A tryptophan, with its broad ring and hydrogen-bonding NH, sits in a loop of the target, the peptidyl-prolyl cis-trans isomerase Pin1. The binder is an 86-residue miniprotein, and each trial alters the reference, the best design up to that point. All structures are computed, and every effect described rests on a prediction of the interface, not on a measurement.

The target: MDLPENWIVRHSRTYNKDYYYNTVTNESRWDAPVLKGELERVRASHLLIKSRESRRPSSWREEHITRSKEEALKILTDFQHKIESGQETLSALATNYSDCTSAKRGGDLGYFERGQMQKPFEEATFALQVGELSKPVWTDSGVHLILRTA

The starting binder: GEEEEEEEEVVLSEIARELARETLERMEAFIREAAARGRVRNPPEAVLAAQELYRRIFGDLDVPPQERLARLRRAFRRLKRRLGVR

Trial 1 makes R56Y/D62H, in the binder's second helix and the loop after it. The starting design has no reliable placement on the target, so neither old residue has known partners. The predicted consequence for complex formation is a loss. The variant is equally hard to place, which leaves the cause open.

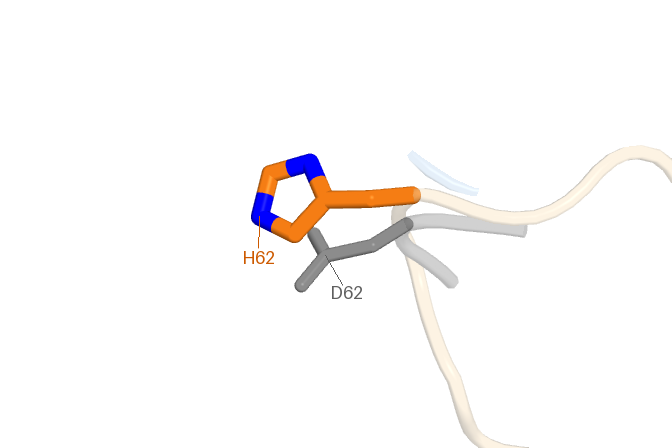
D62H, with the old binder laid onto the new pose and no target residue near enough to draw; close-ups show old side chains gray, new ones orange and target residues blue. Dashes in these pictures mark polar contacts in a single prediction; the description keeps to bonds found in a majority of the models.

Trial 2 makes P44I, replacing a second-helix proline whose contacts are unknown. The change leaves the predicted interaction about where it was. Trading the ring for a branched side chain brings no dependable pose, and proline stays.

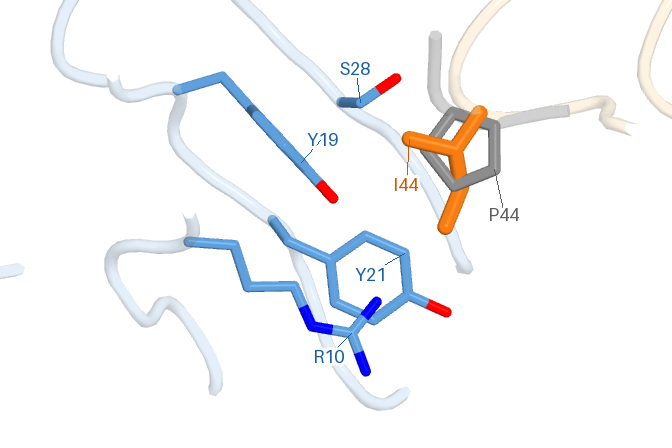
P44I with target R10, Y19, Y21 and S28.

Trial 3 makes R55K in the same helix, again with no established partners. Under this change, modelled binding is worse. Lysine keeps the charge and loses arginine's flat, hydrogen-bonding guanidinium group, but the pose is too uncertain to show whether that matters.

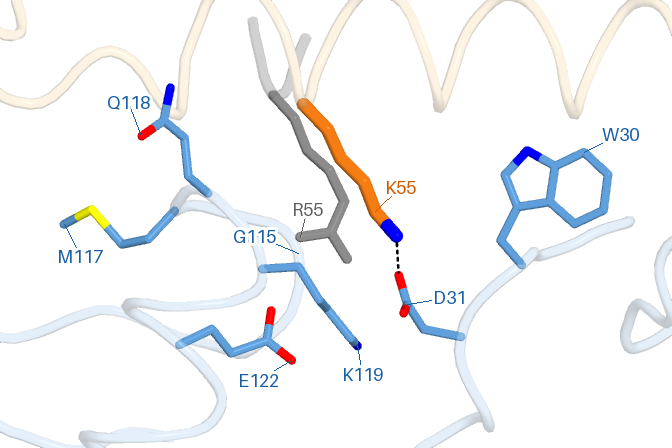
R55K with target W30, D31, K119, E122 and nearby residues.

Trial 4 makes Y54E at the neighboring position, where the tyrosine has no assignable contacts. After the change, predicted affinity is lower. An acid replaces an aromatic ring, and no trustworthy complex emerges to explain the drop.

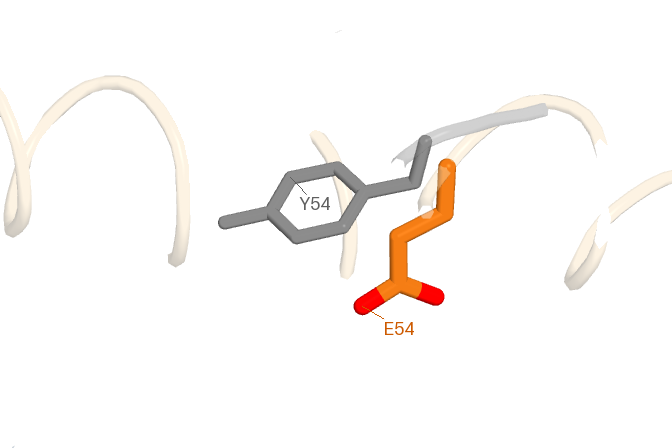
Y54E, with the old binder laid onto the new pose and no target residue near enough to draw.

Trial 5 makes G59L at the end of the second helix, where the glycine's contacts are also unknown. For predicted complex formation it makes little difference. The added bulk does not settle the binder, and the change is dropped.

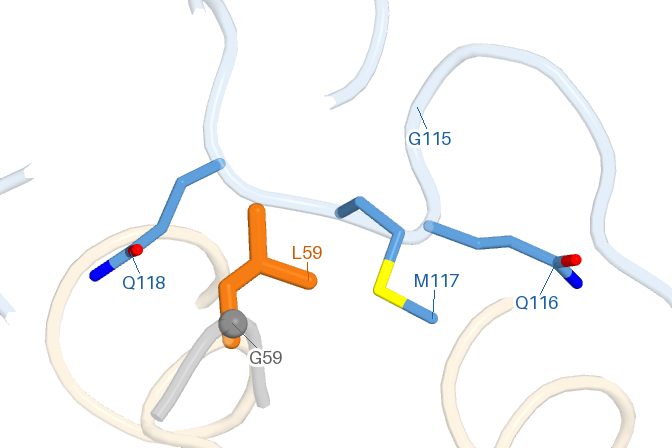
G59L with target G115, Q116, M117 and Q118.

Trial 6 makes E14K/F58I, reversing a charge in the first helix and removing a ring from the second, neither with known partners. The pair weakens the computed interaction. The placement remains doubtful, and the two effects cannot be separated.

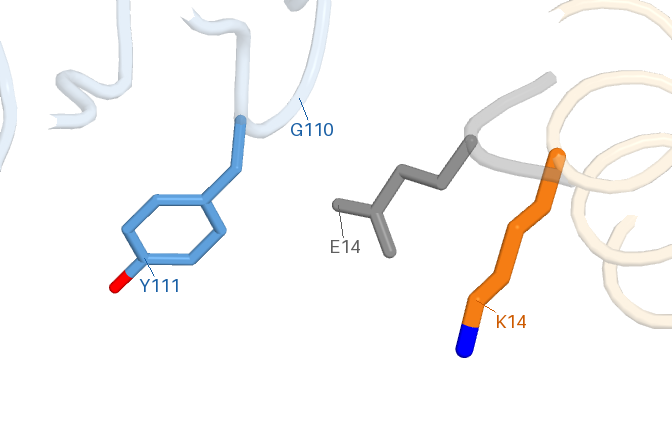
E14K with target G110 and Y111.

Trial 7 makes L48A, shortening a second-helix leucine that has no defined contacts. Under L48A, predicted binding is worse. Lost hydrophobic surface is a plausible cause, though there is no reliable pose to confirm it. The starting design is still the reference.

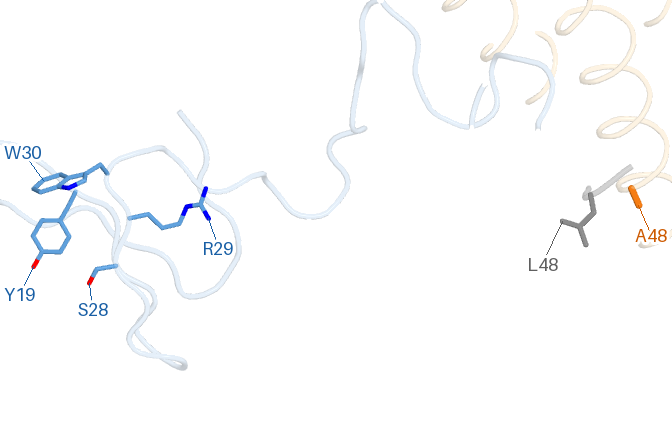
L48A with target Y19, S28, R29 and W30.

Trial 8 makes Y54H/F58M, replacing two second-helix aromatics without established partners. After these changes, predicted affinity is higher, and the variant becomes the reference. The binder now takes a credible pose: H54 hydrogen-bonds to the backbone of target G115 and rests against Q116, which M58 only grazes. A compact polar ring may fit this target loop better than tyrosine or glutamate, but neither change is tested alone.

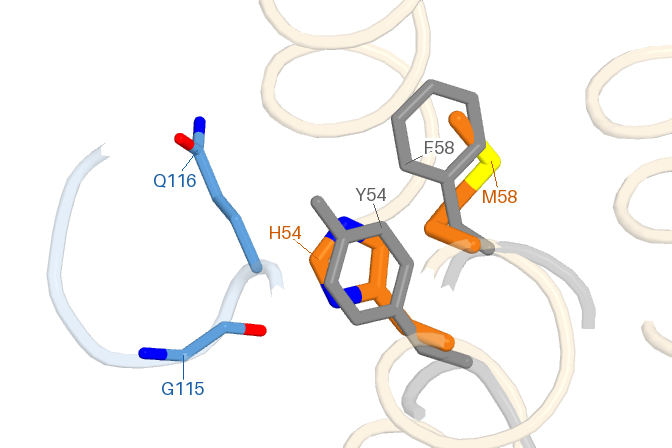
Y54H/F58M with target G115 and Q116.

Trial 9 makes E52G, removing a second-helix glutamate that brushes target W30. The predicted consequence is close to none. Glycine keeps a similarly faint contact, suggesting that the side chain contributes little in this design. Glutamate stays.

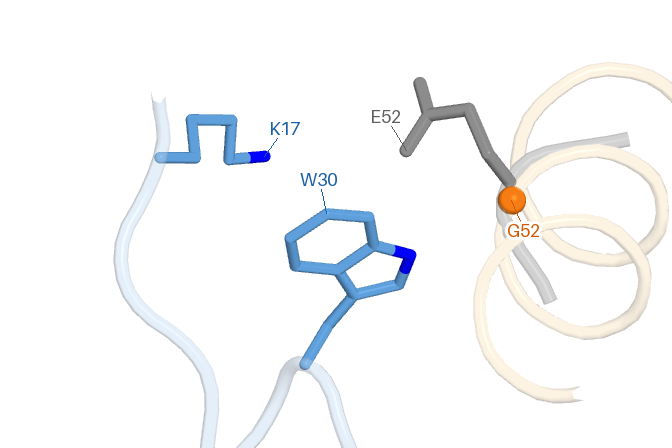
E52G with target K17 and W30.

Trial 10 makes S13E in the first helix, where serine only just reaches target R105. The change greatly strengthens the predicted interaction and enters the reference. E13 forms a salt bridge with R105, probably because it has both the length and the charge that serine lacks. Other contacts shift too. Binder E9 comes to lie against target K104, and binder E52 gains a hydrogen bond to W30, while binder R17 and D62 lose their packing on target M117 and K50, respectively.

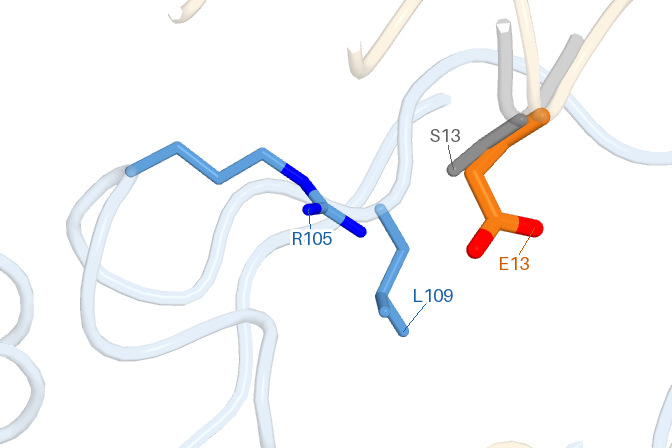
S13E with target R105 and L109.

Trial 11 makes E6H/E52Q. In the reference, first-helix E6 lies against target R105 and E52 hydrogen-bonds to W30. Under this pair, modelled binding is far worse. H6 keeps the R105 contact and adds a hydrogen bond to target D108, while Q52 gives up the W30 bond and leans on target Y15. The lost bond may outweigh the new one, though the changes are not tested separately.

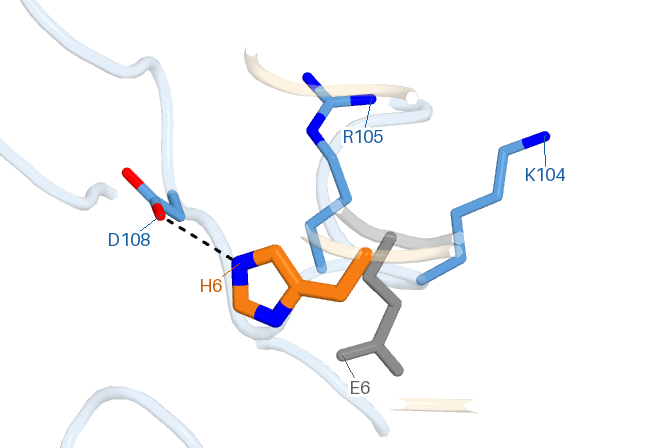
E6H with target K104, R105 and D108.

Trial 12 makes V10E, where the first-helix valine sits against target D108. After the change, predicted affinity is far lower. E10 forms a salt bridge with target R43 but brings its negative charge close to D108, and binder E9 loses its contact with K104. Repulsion probably costs more than the bridge returns: a new charge has to suit all its neighbors.

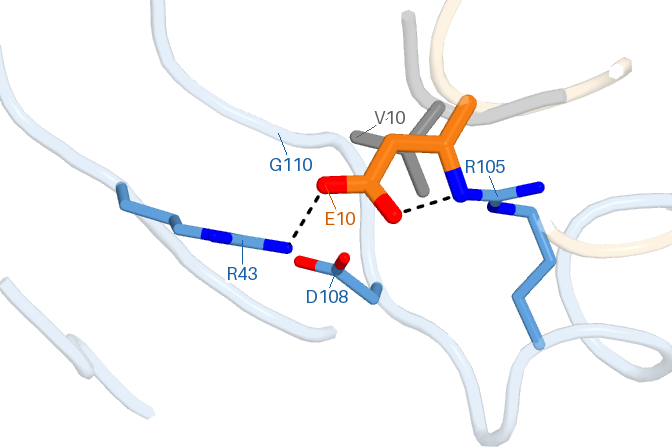
V10E with target R43, R105, D108 and G110.

Trial 13 makes L48I/D60Y. Binder L48 nestles against target Y19, S28, R29 and W30, with its backbone hydrogen-bonded to W30, and D60, in the binder's loop, forms a salt bridge with target R55. The predicted consequence is a large loss. The complex no longer has a dependable pose. Isoleucine's branch near the backbone may spoil the fit, and tyrosine cannot form the salt bridge; either could be responsible.

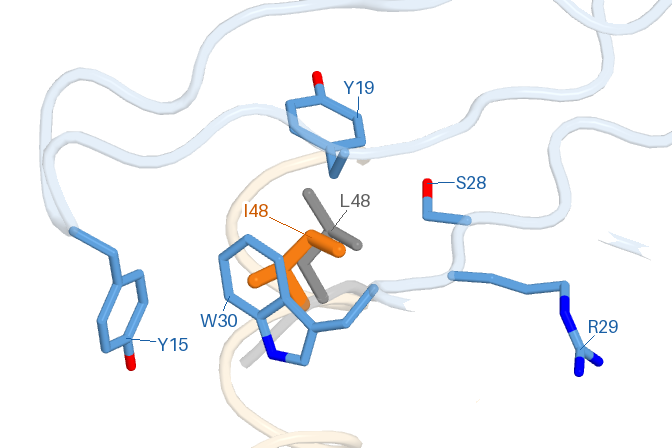
L48I with target Y15, Y19, S28, R29 and W30.

Trial 14 makes E6G/A20G in the first helix. E6 rests on target R105, and A20 has no consistent target contact. The pair strengthens the computed interaction and joins the reference. G6 only skims R105, and G20 gains no steady partner. Elsewhere, the backbone of binder R17 gains a hydrogen bond to target Q116, and binder R55 settles against target K119. The glycines may let the helices adjust, although their own contacts do not explain the gain. E6 appears dispensable, so simply losing it is unlikely to account for trial 11.

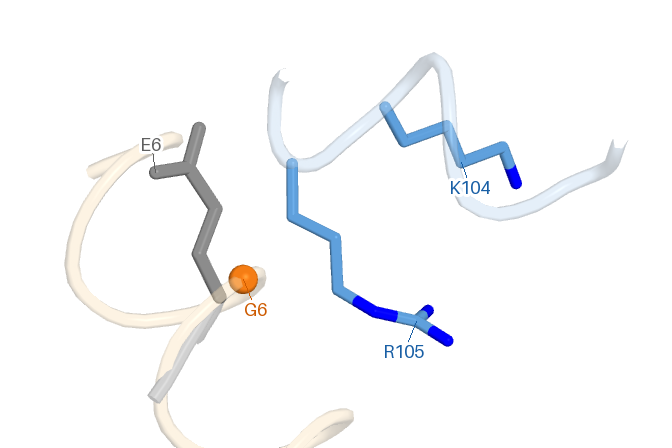
E6G with target K104 and R105.

Trial 15 makes V10L/D60P. V10 lies against target D108, and D60 now forms salt bridges with target R55 and R56. Under these changes, predicted binding is far worse. No reliable placement survives. Leucine may be too large for the valine's space, while proline removes the charge and restricts the loop. As in trial 13, D60 is lost alongside another residue, so its own share is uncertain.

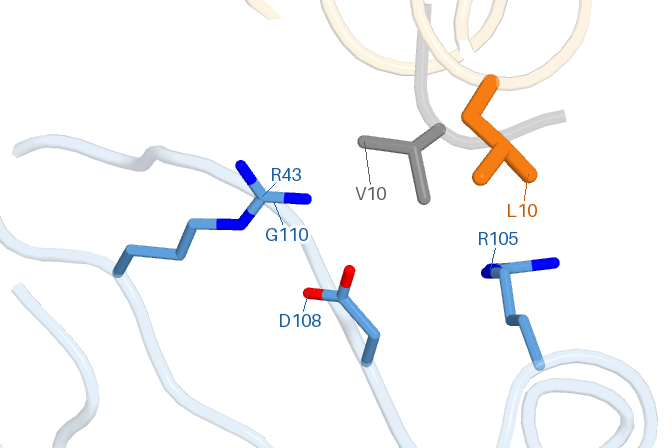
V10L, with the variant laid onto the earlier design's pose, and target R43, R105, D108 and G110.

Trial 16 makes E52F/L61M. E52 lies on target W30 and hydrogen-bonds to it, and L61, in the binder's loop, rests on target L109 and M117. After these changes, predicted affinity is far lower. F52 makes only glancing contact with W30, while M61 keeps L109 and exchanges M117 for target H46 and F121. Losing the W30 hydrogen bond is a suspect shared with trial 11, although glycine was tolerated before that bond formed, and M61 may also contribute.

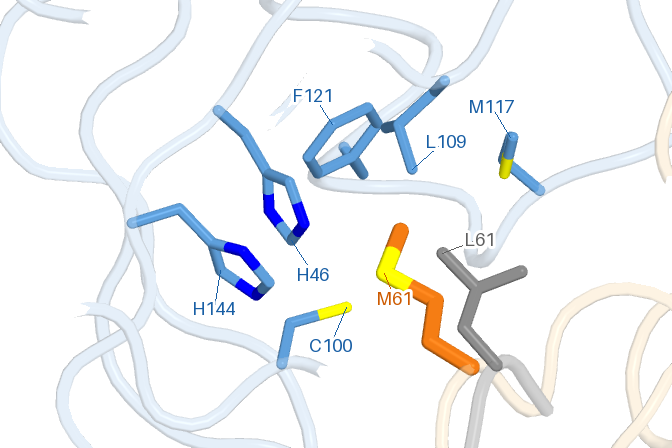
L61M with target H46, C100, L109, M117, F121 and H144.

The best design is that of trial 14, carrying E6G/S13E/A20G/Y54H/F58M. Its predicted binding is far better than that of the start, and its interface is modelled with confidence.

Its sequence: GEEEEGEEEVVLEEIARELGRETLERMEAFIREAAARGRVRNPPEAVLAAQELHRRIMGDLDVPPQERLARLRRAFRRLKRRLGVR

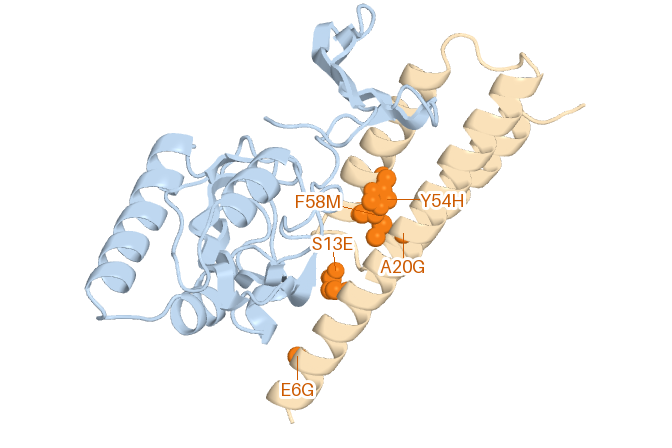
The whole final complex, with the target pale blue, the binder pale orange and side chains that differ from the start as orange spheres.

On the binder's first helix, the predictions favor acids facing target R105, most clearly E13, supported by E9, and a small uncharged residue at position 10 beside target D108. Binder E14 and R17 hydrogen-bond to the target backbone around Y111, and binder R21 pairs with target E113, though these roles are not tested individually.

On the second helix, they favor leucine at 48 against target Y19 and W30, with glutamate at 52 bonding to the tryptophan. Binder P44, E45 and Q51 complete that patch. Histidine at 54, introduced with M58, reaches the backbone of target G115, and arginine at 55 bridges target D31 and E122. In the binder's loop, the favored design sets the acids D60 and D62 against the basic cluster of target K50, R55 and R56, with leucine at 61 on target L109 and M117.

The predictions disfavor an acid at binder position 10 and, on evidence from unsettled poses, alanine at 48, glutamate at 54 and lysine at 55. They also argue against giving up D60 or the bond from E52 to target W30, though that evidence comes only from paired changes.